# Designing a minibinder against the nicotinamide-nucleotide amidohydrolase PncC

The binder covers a patch of *Anatilimnocola* PncC where helices lie beside the exposed edge of a β-strand. Small and hydrophobic side chains occupy the middle of this surface, with lysines and arginines around them. All structures and effects described here are computed, and none rests on a binding measurement.

Target sequence: MSIPQVARRVAKLLAEKQRKVAFAESCTGGLVSGALTAVPGISAWHCGGVVTYRNETKQALLKIPASLLTDPGPVSEIVARRMAAGVLAIIPEANISVSVTGHLGPQAPPELDGLVFIGVGQRRAKKTTVSVHELRLPAGTTRLARQKQVVAAALELLGAALTD

Starting binder, 71 residues: GRVRLTVGDKSKVMSVEEAERKLEELADKYEKKGKFAQIAYYSEEGEYVLYVVTPNGILEIEAEAKPVKEN

Backbone model:
Amino acid sequence: MSIPQVARRVAKLLAEKQRKVAFAESCTGGLVSGALTAVPGISAWHCGGVVTYRNETKQALLKIPASLLTDPGPVSEIVARRMAAGVLAIIPEANISVSVTGHLGPQAPPELDGLVFIGVGQRRAKKTTVSVHELRLPAGTTRLARQKQVVAAALELLGAALTD
Amino acid sequence: GRVRLTVGDKSKVMSVEEAERKLEELADKYEKKGKFAQIAYYSEEGEYVLYVVTPNGILEIEAEAKPVKEN
């Protein structure tokens, strides 16, 4: 399914389920959020988000502790969880979130190359839970191709969360 | 299970159930003062964070619980 196709499917699901989404993006640079903005009528369901590309921005905007950004580091399950929960905290209108943090390479350490975590946060009342999904992107593809794969995966995971 | 609940600069070890109850009480107190409070539940073992947002949009982490580690 192409990115425009999955974005249209997700937009339909958001409307059907009456869910409002917010995004916390690092390596995708706002492209997950941006894919949805191409769909007419999405403003009813898209609550915005933040691009926390730097460790300092993760700390300033989402209050992720510096210690977690040192160990285990910004590309980790716990940071993806904190990003997804944090963006829901600062955007009270939203009740589902997507976070993305990863190493797209090519300059990443070998053990981290292509590692991506995608968090999906869901708020019910004042309680938020987050599921985190780990991806390993194929070696031998470009940074742009990897970025598009992550955008598609994030949208697919959001769609899956919306369908139970 | 045992967790260390930290509120501000104070911490105390307690059961997971007691920490959850205290976090919910804190959330209610903040909301009665006009703030938005959210408890993120990261694991059943007691990894929790209390987020609080002021009416002017400032995010704070007011408490957190972490499973007790061996020394």

At the start, the binder's third strand pairs with the target's edge strand around Thr128. The binder's sheet covers the target helix bearing Ala85 and Ala89, while its first helix faces target Lys126 and Lys127. Each variant is made from the best design so far and compared with it. Substitutions always refer to the binder.

## Ala37→Leu and Ile61→Gln

Combining Ala37→Leu with Ile61→Gln is predicted to weaken binding, and the starting design is kept. Ala37, in the third strand, only grazes target Lys126, while Ile61, in the fifth, rests against target Lys63. The variant cannot be placed reliably on the target. Leucine adds bulk and glutamine replaces a hydrophobic contact with a polar group, so either could be responsible.

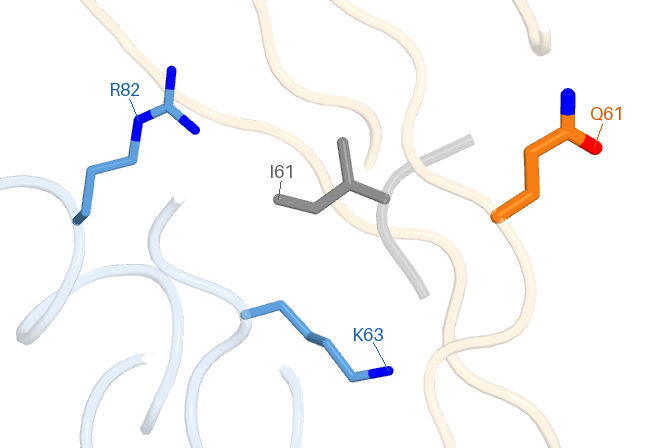
Ile61→Gln near target Lys63 and Arg82, with the variant laid onto the earlier pose; close-ups show the old side chain in gray, the new one in orange and target residues in blue. The close-ups each come from a single predicted structure, whose polar contacts are dashed; the text follows the consensus of the predictions, so the two can differ.

## Asp28→Lys, Leu59→Tyr and Glu64→Asp

Predicted binding is weaker with Asp28→Lys, Leu59→Tyr and Glu64→Asp, which are discarded. Binder Asp28 and Glu64 form salt bridges with target Lys126 and Arg82, respectively. Leu59, in the fifth strand, nestles against target Leu62, Lys63 and Ile90, and its backbone hydrogen-bonds to Lys63. No dependable arrangement emerges for the variant. Charge reversal beside a lysine, a bulky ring and a shortened acid are all plausible costs.

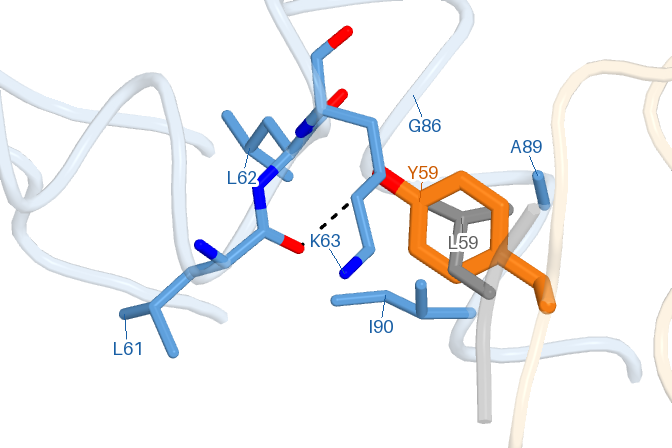
Leu59→Tyr beside target Leu62, Lys63 and Ile90.

## Tyr41→Ile and Leu59→Ala

Tyr41→Ile with Leu59→Ala leaves predicted binding about the same, and neither is adopted. Binder Tyr41 originally lies against target Lys127 and pairs its backbone with Thr128. The variant sits differently on the target, with neither Ile41 nor Ala59 in lasting contact. The similar outcome therefore does not show that the original interface can spare these side chains.

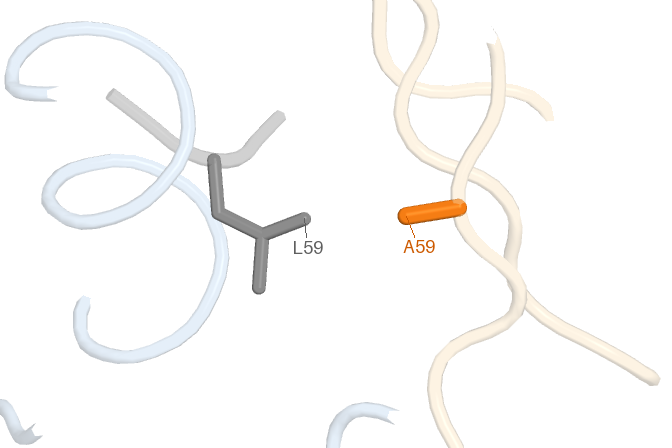
Leu59→Ala with the old binder laid onto the new pose, where no target residue is close enough to be drawn.

## Ala40→Gly and Leu59→Val

The pair Ala40→Gly and Leu59→Val gives a predicted loss and is dropped. Ala40 lightly brushes target Ala85 and Thr128 from the middle of the pairing strand. The variant's position is uncertain, but glycine may loosen that strand, and valine may not reach as far as leucine toward target Leu62 and Ile90.

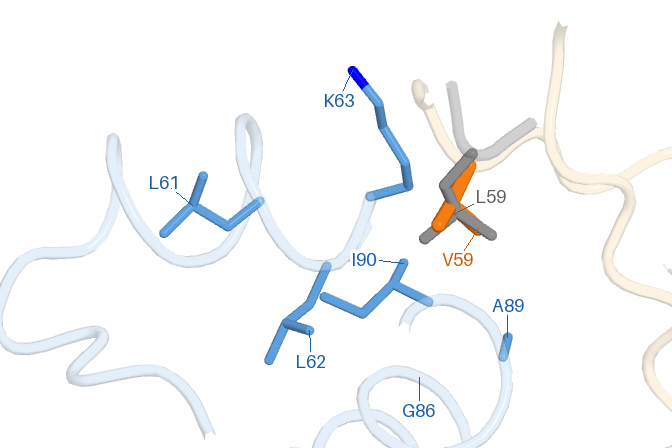
Leu59→Val beside target Leu62, Lys63 and Ile90.

## Glu24→Asp and Phe36→Ile

With Glu24→Asp and Phe36→Ile, predicted binding is essentially unchanged, so the starting design stays. In the first helix, the shorter Asp24 gives up the salt bridge to target Lys127. In the third strand, Phe36 covers target Ala89, Pro92 and Arg123, whereas Ile36 retains only Pro92. Binder Leu59 also loses its backbone hydrogen bond to target Lys63. These interactions appear dispensable in this setting.

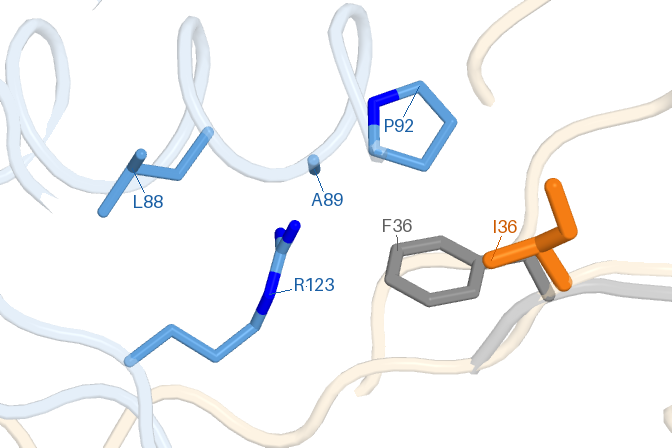
Phe36→Ile near target Ala89, Pro92 and Arg123.

## Asp28→Met, Phe36→Val and Tyr41→Met

Together, Asp28→Met, Phe36→Val and Tyr41→Met are predicted to weaken binding, and all are set aside. Methionine cannot reproduce the salt bridge from Asp28 to target Lys126. The other substitutions remove aromatic rings that lie against target Pro92 and Lys127. With no reliable model of the complex, the loss cannot be assigned to any one change.

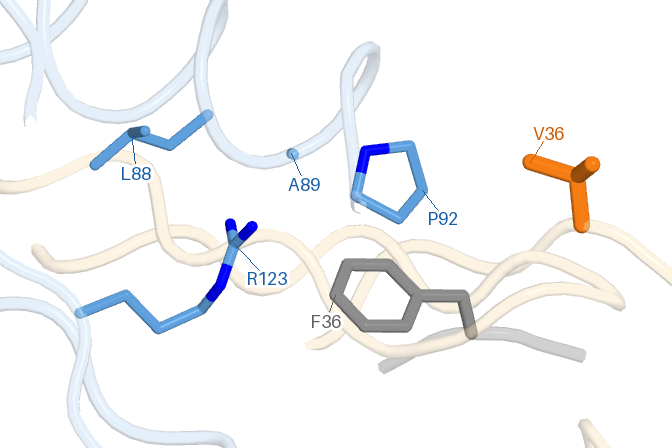
Phe36→Val near target Ala89, Pro92 and Arg123, with the variant laid onto the earlier pose.

## Glu24→Tyr and Tyr42→Phe

Glu24→Tyr with Tyr42→Phe brings a large predicted gain, and this variant becomes the best design so far. Position 24 trades its salt bridge with target Lys127 for contact with Lys126, whose long hydrocarbon stem suits an aromatic ring. Phe42, in the third strand, keeps tyrosine's contacts with target Arg81, Arg82 and Ala85. Removing the hydroxyl may make this ring easier to bury, although the two contributions cannot be separated. The gain comes despite the loss of binder Leu59's backbone hydrogen bond to target Lys63.

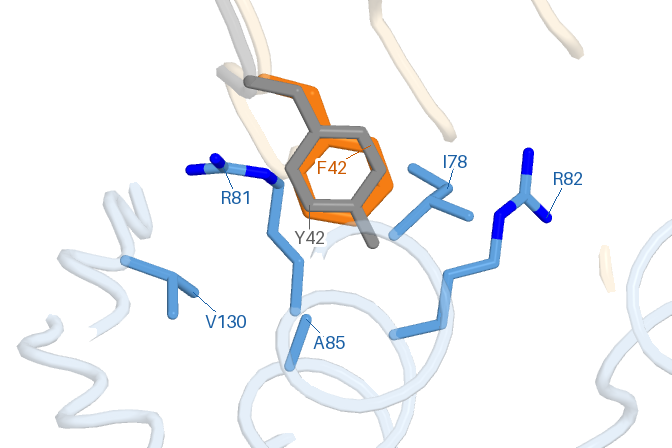
Tyr42→Phe against target Arg81, Arg82 and Ala85.

## Ala40→Lys and Val53→Ser

Predicted binding is much weaker after Ala40→Lys and Val53→Ser, and neither is retained. Ala40 sits close to target Ala85 and Thr128, while Val53, in the fourth strand, touches target Ala89. The variant finds no well-defined placement. A long, charged lysine probably fits poorly in the space of an alanine, and serine removes hydrophobic surface from position 53.

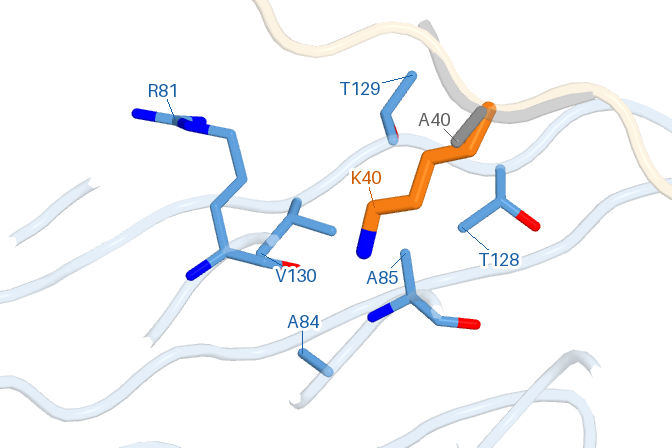
Ala40→Lys near target Ala85, Thr128 and Val130, with the variant laid onto the earlier pose.

## Phe42→Trp and Tyr51→Phe

A large predicted loss follows Phe42→Trp with Tyr51→Phe, so both are rejected. Both original rings lie on the same target helix, Phe42 at Arg81, Arg82 and Ala85, and the fourth-strand Tyr51 at Ala85, Gly86 and Ala89. The modelled complex becomes unreliable. Tryptophan may be too large for its site, though an effect of removing Tyr51's hydroxyl cannot be excluded.

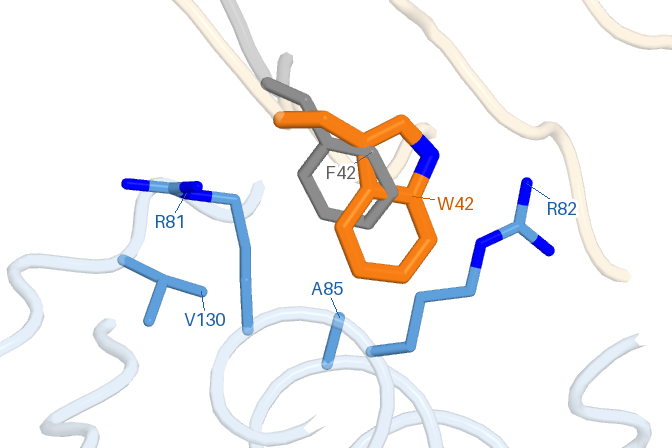
Phe42→Trp near target Arg81, Arg82, Ala85 and Val130.

## Gln38→Glu and Tyr51→Trp

Gln38→Glu and Tyr51→Trp are together predicted to weaken binding greatly and are not carried forward. From the third strand, Gln38 hydrogen-bonds to target Arg123 and Thr128 and to the backbone of Ala85 and Ala89. The variant has no trustworthy bound structure. Glutamate has a similar shape but cannot donate hydrogen bonds to backbone carbonyls as glutamine can. Tryptophan may also crowd the helix face beneath position 51.

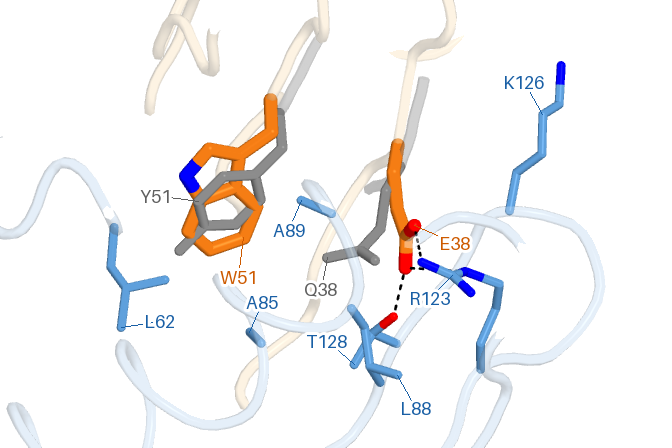
Gln38→Glu and Tyr51→Trp around target Ala85, Ala89, Arg123 and Thr128.

## Glu31→Ala and Ile39→Ala

Introducing Glu31→Ala and Ile39→Ala makes predicted binding much weaker, and the best design so far stands. Glu31, in the first helix, forms a salt bridge with target Lys126. Ile39 pairs through its backbone with target Lys126 and Thr128. Alanine could make those backbone bonds too, but it favors strands less and may support the binder's fold poorly. Either this or the missing acid could explain why the variant lacks a clear position.

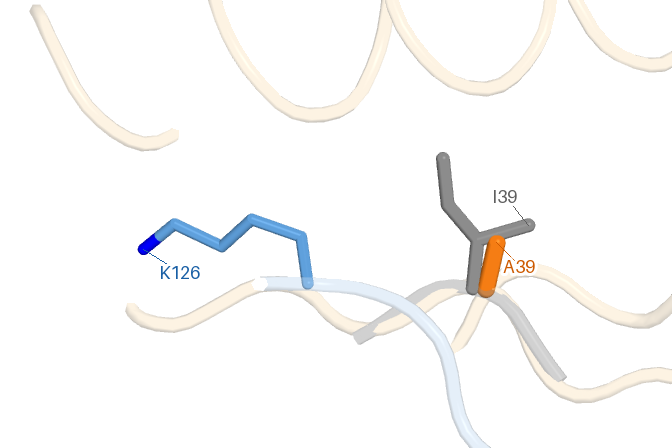
Ile39→Ala beside target Lys126.

## Glu31→Asn and Glu47→Asp

The variant carrying Glu31→Asn and Glu47→Asp shows a large predicted loss and is abandoned. The short, neutral Asn31 only skims target Lys126, and the salt bridge is gone. Asp47, in the fourth strand, loses the faint contact that Glu47 has with target Ile78. Elsewhere, binder Tyr24 leaves Lys126, and Gln38 loses its hydrogen bond to the target's Ala89 backbone and its packing against Thr128. The pattern suggests that Glu31 helps hold this end of the interface together, although it is not changed alone.

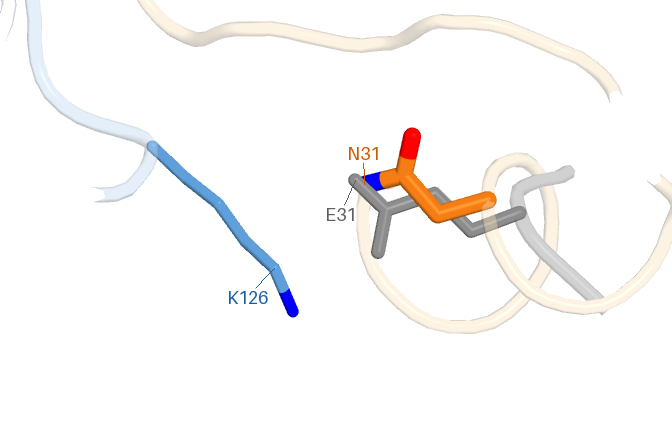
Glu31→Asn beside target Lys126.

## Phe36→His and Val53→Thr

Phe36→His with Val53→Thr is predicted to strengthen binding, and both are carried forward. His36 keeps a ring against target Ala89 and Pro92 and hydrogen-bonds to Arg123, while binder Gln38 gives up its own bond to that arginine. Thr53 preserves valine's branched shape and adds a hydrogen bond to the target's Ala89 backbone. Farther away, binder Glu44 now touches target Arg81, and Glu45 contacts Ile78 and forms a salt bridge with Arg81. Adding polar groups while roughly preserving shape seems to suit this edge of the site.

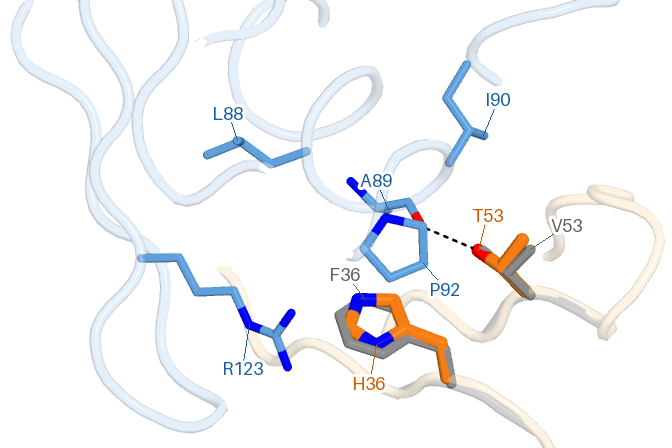
Phe36→His and Val53→Thr around target Ala89, Ile90, Pro92 and Arg123.

## Val49→Leu, Tyr51→Leu and Thr54→Asp

Predicted binding is stronger with Val49→Leu, Tyr51→Leu and Thr54→Asp, all in the fourth strand, making this the best design so far. Leu49 lies against target Arg82, which valine scarcely reaches. Leu51 keeps contact with target Ala85 and Ala89 but leaves Gly86. Position 54 stays clear of the target, so contacts do not explain any role it has.

Binder Phe42 now reaches target Ile78. Gln38 shifts its bonding from the backbone of target Ala85 and Ala89 to that of Leu88, and His36 loses its bond to Arg123. The leucines may let the sheet fit the helix better, outweighing the lost hydrogen bonds.

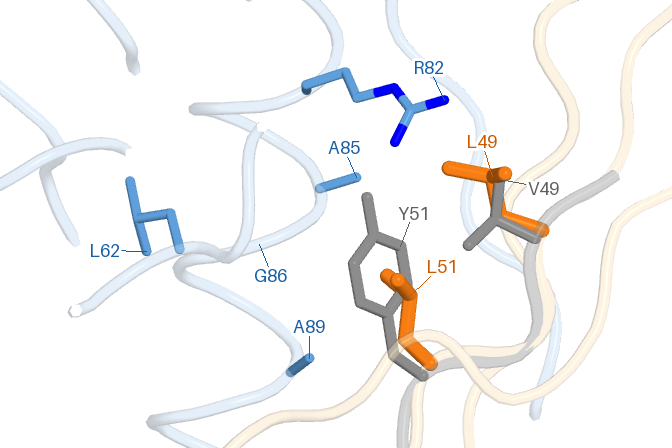
Tyr51→Leu and Val49→Leu against target Arg82, Ala85 and Ala89.

## Glu31→Leu and Leu59→Thr

Glu31→Leu with Leu59→Thr produces a large predicted loss, and neither is kept. In the best design so far, Glu31 still pairs with target Lys126, and Leu59 lies against target Leu62, Lys63 and Ile90 with its backbone bond to Lys63 restored. The variant cannot be positioned with confidence. Leucine cannot form a salt bridge and threonine offers less hydrophobic surface, so both sides of the interface may suffer.

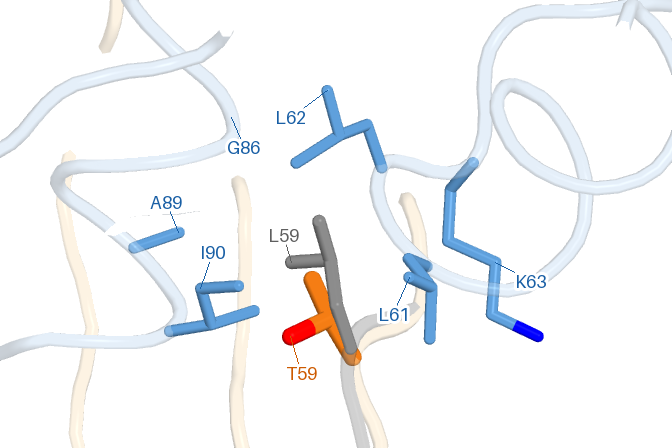
Leu59→Thr beside target Leu62, Lys63 and Ile90.

## Glu31→Leu, Ile39→Glu and Phe42→Leu

With Glu31→Leu, Ile39→Glu and Phe42→Leu, predicted binding is far weaker, and the variant is discarded. It removes the acid facing target Lys126, puts a charge in the pairing strand and replaces the ring that spans target Ile78, Arg81, Arg82 and Ala85. No credible complex emerges, and any of these changes could contribute.

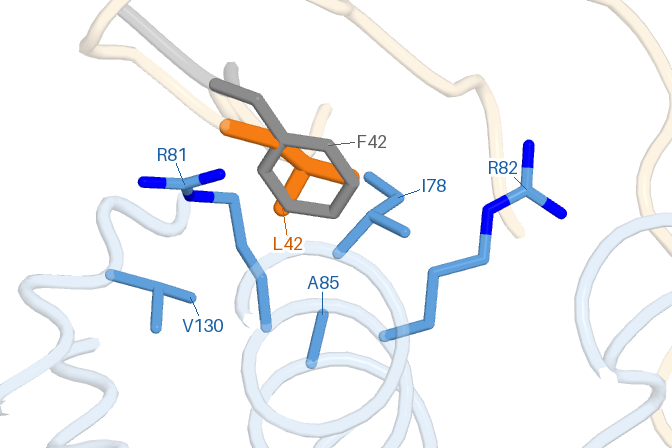
Phe42→Leu near target Ile78, Arg81, Arg82 and Ala85.

## The final design

The best design overall carries Glu24→Tyr, Phe36→His, Tyr42→Phe, Val49→Leu, Tyr51→Leu, Val53→Thr and Thr54→Asp. Its predicted binding is much stronger than that of the starting design, and its interface is modelled with confidence.

Final sequence: GRVRLTVGDKSKVMSVEEAERKLYELADKYEKKGKHAQIAYFSEEGEYLLLVTDPNGILEIEAEAKPVKEN

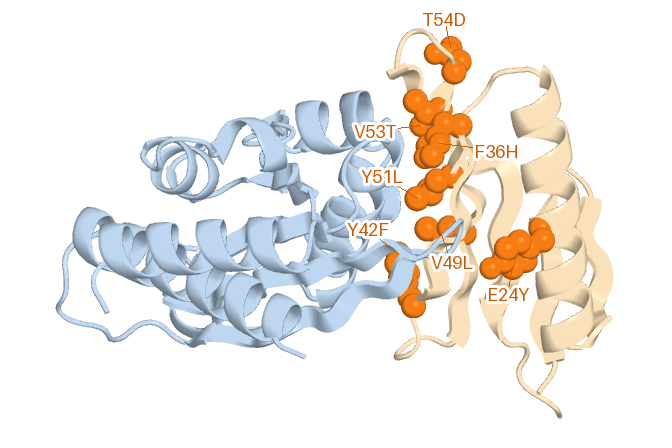
The whole final complex, with the target in pale blue, the binder in pale orange and side chains that differ from the start as orange spheres.

## What this target wants from a binder

The predictions favor a binder strand that pairs through Ile39 and Tyr41 with the target backbone at Lys126 and Thr128. Alongside it, they favor an amide at binder position 38, able to bond to target Thr128 and the neighboring helix backbone, and a small alanine at 40.

Over the target helix, the preferred combination is phenylalanine at binder position 42 with leucines at 49 and 51. His36 and Thr53 add polarity near target Ala89, while Leu59 and Ile61 provide hydrophobic contact around target Lys63.

Target Lys126 is best met by binder Tyr24 and the acids Asp28 and Glu31, and every variant lacking either acid shows a predicted loss. Binder Glu20, Glu45 and Glu60 complement target Lys127, Arg81 and Lys63, respectively.

The predictions argue against removing the acids around target Lys126, placing tryptophan at binder position 42 or 51, and introducing charges at 38 to 40. Because every variant combines substitutions, these preferences are firmer for the combinations than for any single residue.